# Reshaping a minibinder for a phage head-tail adaptor

The target is a phage head-tail adaptor from the Terrabacteria group.

Target sequence: MALNKFSPEQFNRQAQFGTALPTINPNTGASGTQFKPQFVLWCMPYTRTNTQNVSLLGTDFEDTIQIVIRHNPLIDKGLLVQYQDQLYQIVNLSLDDSNQIVTYDILTLQINERVGKKHG

Starting minibinder sequence: SRERLRLFDELMNRMEQIGVDMEDPEDQREARRLRVALEKALRAGDARGLRRAARRTERFFREFARRQNQ

This is the structural model for those sequences.
């Protein structure tokens, strides 16, 4: 029998959600982008099984991670996520369709290497 | 009830928004405790516990806002 698989104590990490803003270095004129956080969600890491990890080898998703958040209607794939000092883009959003009172989303995150970097 | 779920969602959404400005580790720990207390009371159908946790959460919001204005 499957019990509630997530307890609120497990959501002990934070992830910042937001957008990219263009930047210009006033001394050099170099252009870039900077992450602007808009809100913070508590989250937990979602650990893939060994079987799941093996099935991802050699695919575009090999280097992705997953986190769980409380369901939030503001989340879409256009947001960037800063988590554990790394910036990610959302490549998949999996909704929890259960009849539970509190529901959760699973986000699949891929490293975003372009935002927050200076050109030059 | 639906009223309790709406109260829970409102408090959680507000906590998530102010979290961007929350740098003090004491505030982060209290926010975490409040979030856990709210969710546990909601899941258990504990109306008294939810009201108590909600009052603590609203007090926390007022105190946090006051410190941000200094």
């Amino acid at each position: 029998m499957a019990l509630n698989k997530f307890s609120p104590e497990q959501f002990n990490r934070q992830a910042q959600f937001g957008t990219a803003l263009p930047t210009i270095n006033p001394n050099t004129g170099a252009s870039g982008t900077q992450f602007k956080p808009q809100f913070v969600l508590w989250c937990m890491p979602y650990t893939r099984t060994n079987t799941q990890n093996v099935s991802l080898l050699g695919t575009d998703f090999e280097d992705t991670i997953q986190i769980v958040i409380r369901h939030n209607p503001l989340i879409d794939k256009g947001l960037l996520v800063q988590y554990q000092d790394q910036l990610y883009q959302i490549v998949n959003l999996s909704l929890d369709d259960s009849n539970q009172i509190v529901t959760y989303d699973i986000l699949t995150l891929q490293i975003n290497e372009r935002v927050g970097k200076k050109h030059g | 009830s639906r009223e309790r779920l709406r109260l829970f969602d409102e408090l959680m959404n507000r906590m998530e928004q102010i979290g961007v400005d929350m740098e003090d580790p004491e505030d982060q720990r209290e926010a975490r405790r409040l979030r856990v207390a709210l969710e546990k009371a909601l899941r258990a159908g504990d109306a008294r516990g939810l009201r108590r946790a909600a009052r603590r959460t609203e007090r926390f919001f007022r105190e946090f806002a006051r410190r941000q204005n200094q």

Every structure and effect on binding described here comes from computation, not experiment.

## 1. Glu39Val and Lys40Asn

Compared with the starting design, our first running best, the Glu39Val/Lys40Asn variant is predicted to bind far worse. On the binder's second helix, Glu39 rests against target Pro8 and Val102 and hydrogen-bonds to Tyr104, while binder Lys40 touches target Pro8 and forms a salt bridge with Glu9.

The variant has no reliable modelled placement. Valine's side chain cannot hydrogen-bond and asparagine has no charge, so either mutation could be responsible.

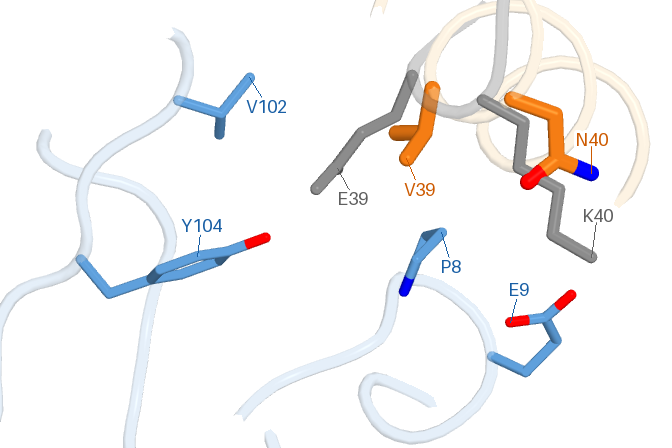
Glu39Val and Lys40Asn are overlaid on the earlier pose, with old side chains gray, new ones orange, and target Pro8, Glu9, Val102 and Tyr104 blue. In every panel, a dashed line is a polar contact in that particular model; the text follows the consensus of the predictions, so the two can differ.

## 2. Phe8Ser, Arg35Glu and Glu39Asp

Versus the running best, the Phe8Ser/Arg35Glu/Glu39Asp variant is predicted to be much the weaker binder. Originally, Phe8 on the binder's first helix leans on target Arg70. Binder Arg35 hydrogen-bonds to the backbone of target Pro8 and Phe11 and lies against Trp42.

No dependable complex emerges. The mutations remove an aromatic ring, reverse a charge and shorten the acid that reaches target Tyr104, and their effects cannot be separated.

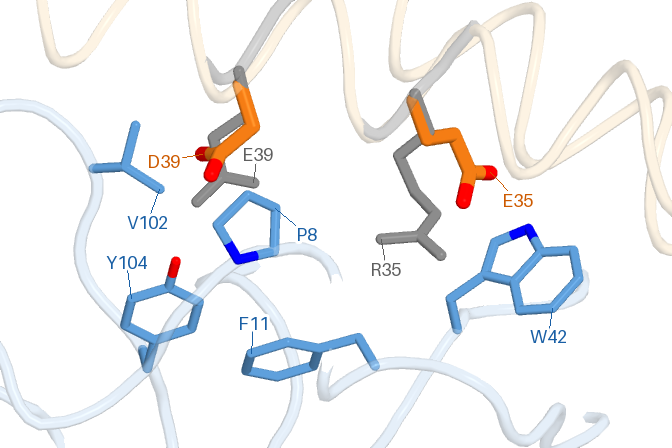
Arg35Glu and Glu39Asp are overlaid on the earlier pose beside target Pro8, Phe11, Trp42 and Tyr104.

## 3. Glu16Asp, Val20Ala and Arg43Gln

The modelled interaction of the Glu16Asp/Val20Ala/Arg43Gln variant loses much strength against the running best. Binder Glu16 makes a backbone hydrogen bond with target Val40, touches Leu41, pairs with Arg70 and hydrogen-bonds to Asn72. Binder Val20 covers target Pro37 through Phe39, and binder Arg43 hydrogen-bonds to target Tyr104 and the Phe6 backbone.

Each replacement is shorter and may fall short of its partners, though the variant's position is too uncertain to tell.

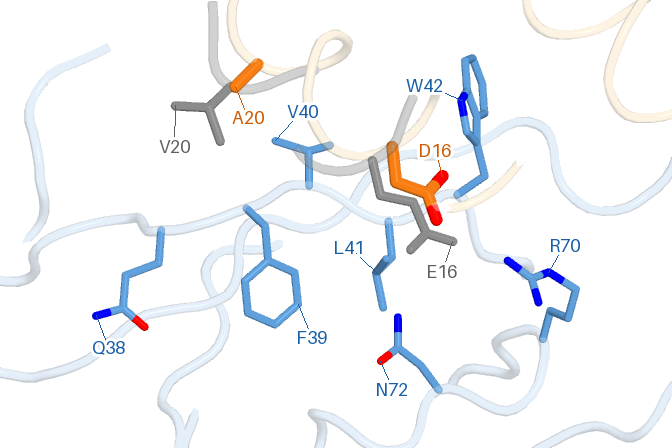
Glu16Asp and Val20Ala appear with target Gln38, Phe39, Val40, Leu41, Arg70 and Asn72.

## 4. Gly19Met and Leu42Ile

The Gly19Met/Leu42Ile variant is predicted to be a stronger binder than the running best. Gly19, on the binder's first helix, only grazes target Val40, whereas methionine reaches across Gln14, Val40, Leu41 and Trp42. Its flexible, nonpolar side chain plausibly fills space that glycine leaves empty.

At binder position 42, leucine's contact with target Ile101 gives way to a light touch on Ile101 and Val102. Binder Glu16 also loses its packing against target Val40 and its hydrogen bond to Asn72. Both mutations are carried forward.

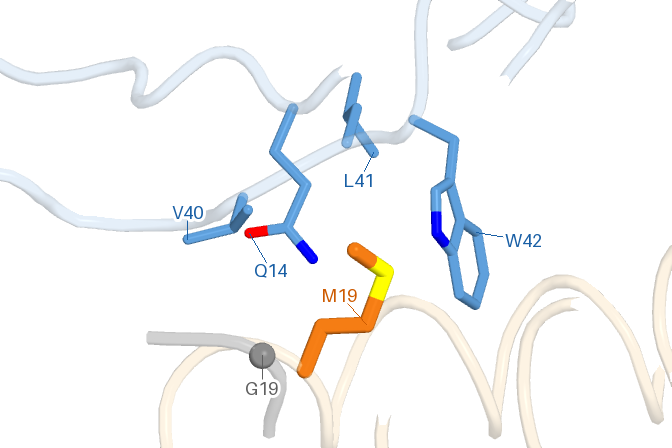
Gly19Met appears with target Gln14, Val40, Leu41 and Trp42.

## 5. Gln28Leu and Val36Met

Introduced into the running best, Gln28Leu and Val36Met produce a predicted loss in binding. Both sit on the second helix. Leucine, like glutamine, only brushes target Gln14 and Trp42, and methionine meets target Pro8 and Glu9 as valine does. These contacts do not explain the loss, and neither mutation is kept.

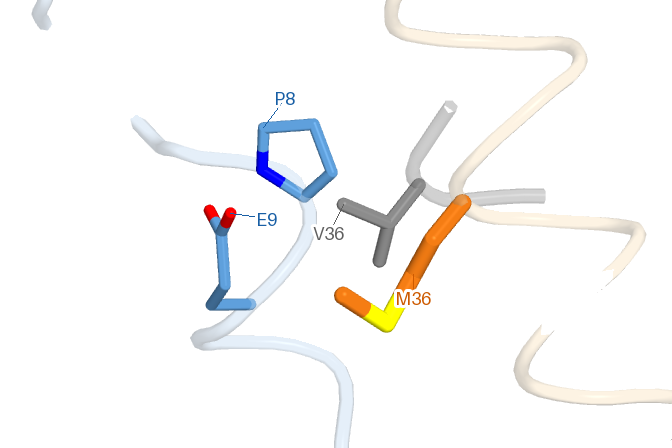
Val36Met appears with target Pro8 and Glu9.

## 6. Met19Gly

Set against the running best, Met19Gly is computed to bind far worse. Packing against target Gln14, Val40, Leu41 and Trp42 shrinks to a faint touch on Val40, and binder Val20 loses its own contact with Val40.

Because binder Ile42 stays in place, this reversal isolates the methionine and supports crediting it with the earlier gain.

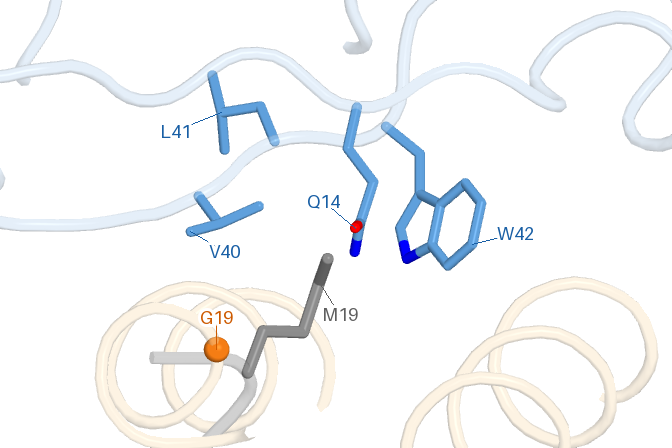
Met19Gly appears with target Gln14, Val40, Leu41 and Trp42.

## 7. Met19Ala and Val20Leu

Versus the running best, the Met19Ala/Val20Leu variant is expected to be far weaker, and it finds no convincing position on the target. Alanine is probably too short to cover methionine's patch around target Val40 and Trp42. The larger leucine may also fit poorly where binder Val20 meets target Val40.

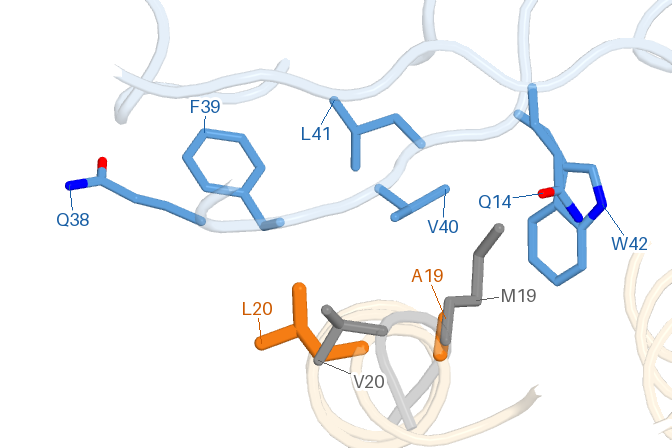
Met19Ala and Val20Leu are overlaid on the earlier pose near target Gln14, Phe39, Val40 and Trp42.

## 8. Met19Trp, Arg35Met and Glu39Leu

The interaction made by the Met19Trp/Arg35Met/Glu39Leu variant is predicted to weaken sharply against the running best. Its new contacts cannot be assigned reliably.

Rigid, bulky tryptophan may not fit where methionine lies against target Val40 and Trp42. The other mutations remove the groups that hydrogen-bond to target Tyr104 and the backbone of Pro8 and Phe11. Adding hydrophobic surface does not automatically help.

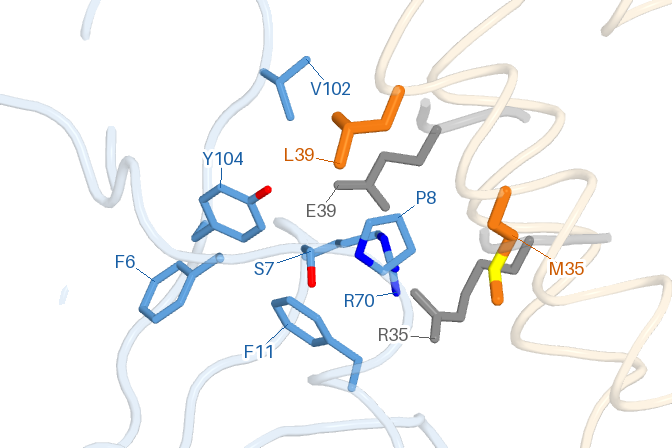
Glu39Leu and Arg35Met appear with target Pro8, Phe11, Arg70, Val102 and Tyr104.

## 9. Glu16Asp, Lys40Arg and Arg43Glu

The Glu16Asp/Lys40Arg/Arg43Glu variant is modelled as a much weaker binder than the running best. Binder Asp16 retains the contact with target Leu41 and the salt bridge to Arg70. Binder Arg40 still pairs with target Glu9 and adds contact with Pro8.

Binder position 43 trades hydrogen bonds to target Phe6 and Tyr104 for packing against Val102 and a hydrogen bond to its backbone. This is the most visible change, but that does not make it the cause.

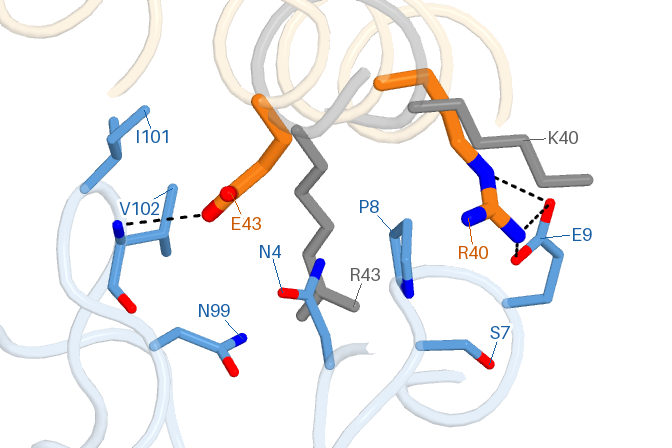
Arg43Glu and Lys40Arg appear with target Pro8, Glu9, Ile101 and Val102.

## 10. Glu16Gln and Glu39Phe

Introduced into the running best, Glu16Gln and Glu39Phe produce a large computed loss in binding, leaving no trustworthy bound arrangement. Glutamine keeps glutamate's length but lacks the charge that pairs with target Arg70. Phenylalanine brings a bulky ring to the site by target Pro8 and Val102 and cannot keep the hydrogen bond to Tyr104. Either change may contribute.

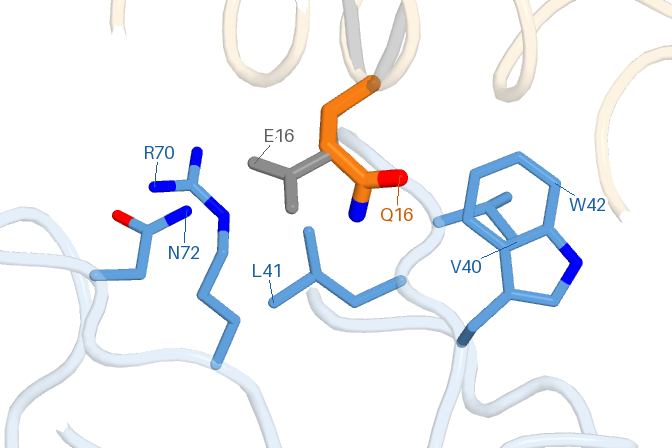
Glu16Gln is overlaid on the earlier pose with target Val40, Leu41, Arg70 and Asn72.

## 11. Met12Gln, Met15Ile and Glu39Arg

With the running best as reference, the prediction for Met12Gln/Met15Ile/Glu39Arg is far worse. On the first helix, binder Met12 lies against target Arg70 and binder Met15 against target Trp42. The mutations make the former polar and the latter branched, while reversing the charge at position 39.

Again the binder cannot be placed with confidence. Every Glu39 replacement so far has fared badly, which suggests that glutamate matters, although other mutations always accompany it.

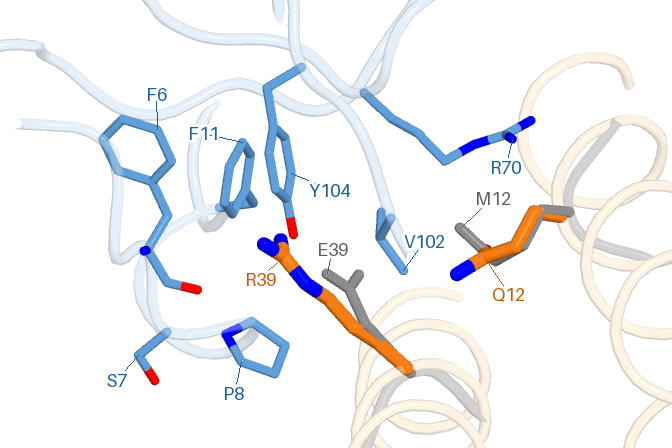
Glu39Arg and Met12Gln are overlaid on the earlier pose near target Pro8, Arg70, Val102 and Tyr104.

## 12. Arg32His

Versus the running best, the Arg32His variant is predicted to be the stronger binder. On the second helix, histidine keeps arginine's contacts with target Asn12 and Trp42 and adds a hydrogen bond to the Phe11 backbone. Its compact ring seems to combine packing with a well-placed polar group.

Elsewhere, binder Glu16 gains packing against target Val40, and binder Arg43 against target Val102. Binder Phe8, Asn13 and Val20 lose contacts with target Val102, Arg70 and Val40, respectively. His32 is carried forward.

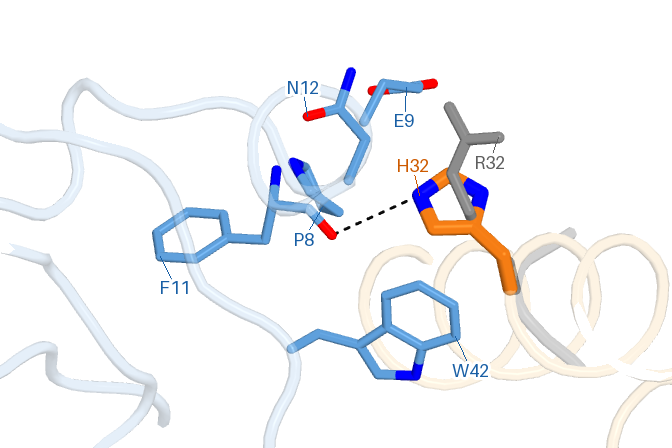
Arg32His appears with target Phe11, Asn12 and Trp42.

## 13. Leu5His, Glu16Met and Met19Ile

The computed interaction of the Leu5His/Glu16Met/Met19Ile variant loses a great deal of strength against the running best, and its geometry is unresolved. Binder Leu5 only skims target Ile101, so the other sites are likelier causes. Methionine cannot reproduce Glu16's polar contacts with target Arg70 and Asn72, and branched isoleucine may lack Met19's reach across target Gln14, Val40 and Trp42.

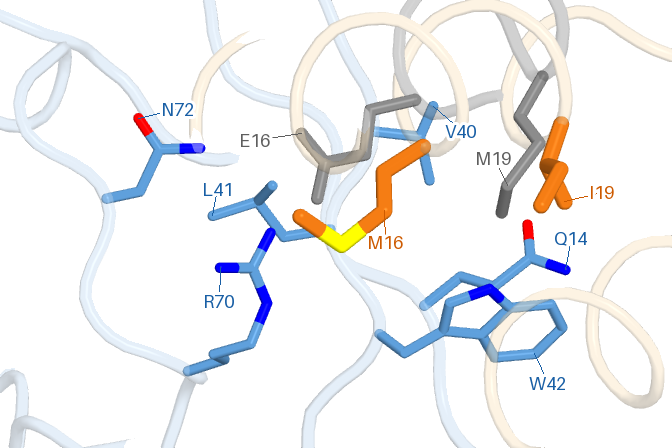
Glu16Met and Met19Ile are overlaid on the earlier pose with target Gln14, Val40, Trp42, Arg70 and Asn72.

## 14. Asn13Ile, Ile18Arg and Arg35Ile

The Asn13Ile/Ile18Arg/Arg35Ile variant is expected to be a stronger binder than the running best. Binder Asn13 has no steady partner, but isoleucine settles against target Pro73 and Leu74, a natural nonpolar match. Position 18 makes no lasting target contact before or after. Binder Ile35 gives up arginine's hydrogen bonds to the target backbone and only brushes Trp42 and Arg70.

Binder Phe8 now meets target Val102, binder Gln28 hydrogen-bonds to target Gln14, and binder His32 touches target Glu9. Meanwhile, target Arg70 loses its packing with binder Phe8 and Met12 and its salt bridge with Glu16. The new hydrophobic contact may outweigh these losses, but no mutation is tested alone. All three are carried forward.

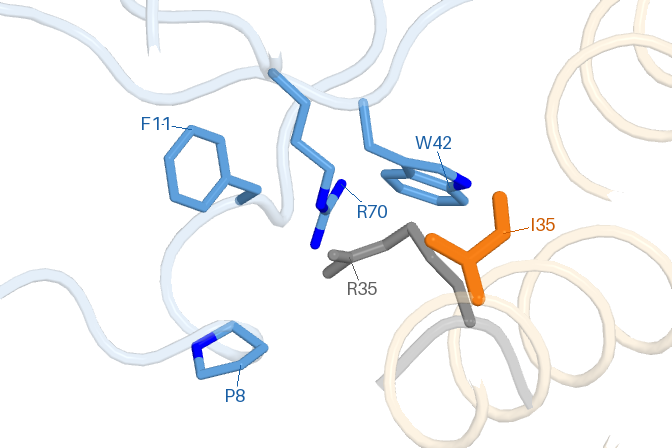
Arg35Ile appears with target Pro8, Phe11, Trp42 and Arg70.

## 15. Arg43Glu

Introduced into the running best, Arg43Glu produces essentially no change in predicted binding. Glutamate stays against target Val102 but loses the hydrogen bond to Tyr104. Neither that bond nor the positive charge seems necessary in this background. The running best keeps Arg43.

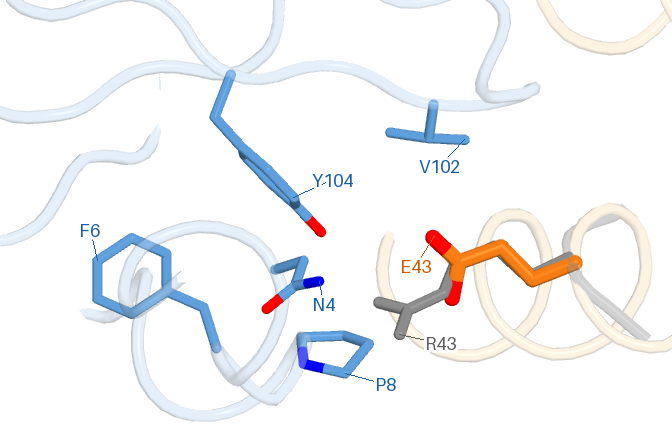
Arg43Glu appears with target Phe6, Val102 and Tyr104.

## 16. Arg6Glu, Gln17Ala and Arg43Glu

Compared with the running best, Arg6Glu/Gln17Ala/Arg43Glu is predicted to bind far worse. Binder Glu43 behaves as it does alone, which points to the other mutations or to the combination.

Binder position 6 has no steady target contact either way. Ala17 loses glutamine's light touch on target Leu74, and binder Ile13 loses that partner too. Disturbed packing or the added negative charge may matter, but the contacts hardly explain so large a drop.

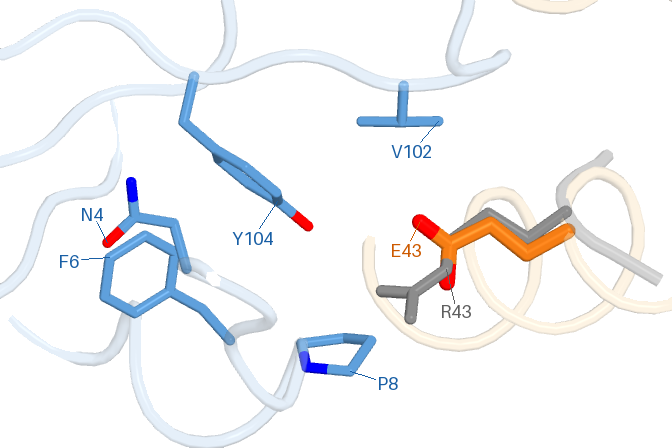
Arg43Glu is shown beside target Phe6, Pro8, Val102 and Tyr104.

## 17. Lys40Arg

Versus the running best, the Lys40Arg variant is predicted to bind about equally well. Arginine preserves the contact with target Pro8 and the salt bridge to Glu9, and adds a hydrogen bond to Ser7. Either long, positive side chain appears sufficient, and the extra bond brings no evident benefit. Lys40 stays.

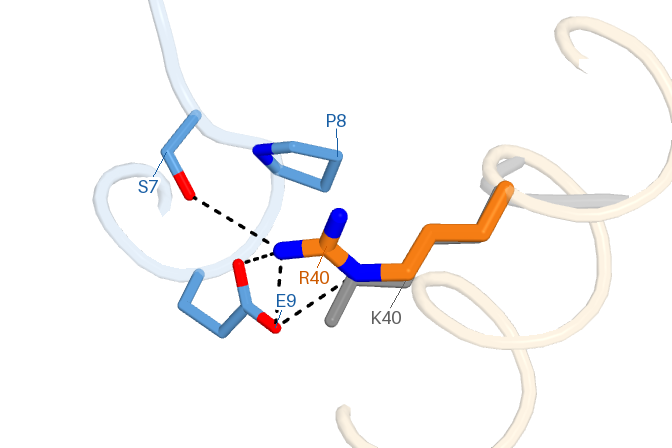
Lys40Arg appears with target Ser7, Pro8 and Glu9.

## What this target wants from a binder

The overall best is variant 14, which is predicted to bind far better than the start and has a confidently modelled interface. It carries Asn13Ile, Ile18Arg, Gly19Met, Arg32His, Arg35Ile and Leu42Ile.

Final sequence: SRERLRLFDELMIRMEQRMVDMEDPEDQREAHRLIVALEKAIRAGDARGLRRAARRTERFFREFARRQNQ

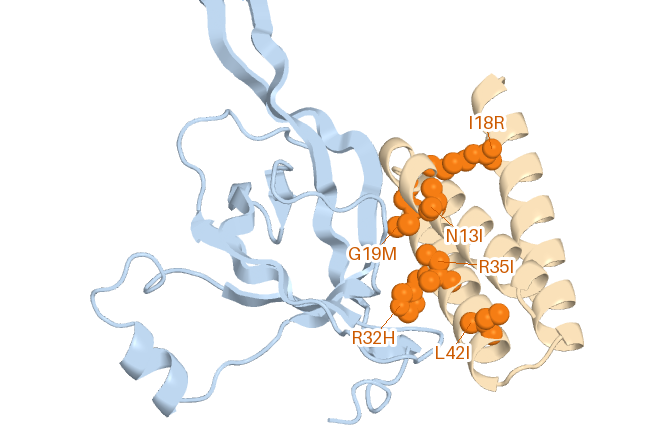
The final complex shows the target in pale blue and the binder in pale orange, with side chains that differ from the start as orange spheres.

The predictions most clearly favor two binder residues, each tested alone. Met19 lays a long, flexible, nonpolar chain on target Val40 and Trp42. His32 sets a compact ring against the same tryptophan while hydrogen-bonding to the target's Phe11 backbone.

With less certainty, they favor nonpolar side chains at binder position 13, against target Pro73 and Leu74, and valines at 20 and 36, against target Pro37 through Phe39 and Pro8 and Glu9, respectively. They also favor glutamate at 16 and 39. In the final model, binder Glu16 engages target Val40, Leu41 and Asn72, while binder Glu39 hydrogen-bonds to target Tyr104 and now supplies the salt bridge to Arg70. Binder position 40 accepts lysine or arginine opposite target Glu9, and position 43 tolerates either arginine or glutamate against target Val102.

The predictions argue against shrinking Met19 and, from combined mutations only, against making it bulky or branched, or replacing Glu16 or Glu39, even with aspartate. They favor side chains whose length and shape suit the site over simply adding hydrogen bonds or hydrophobic bulk.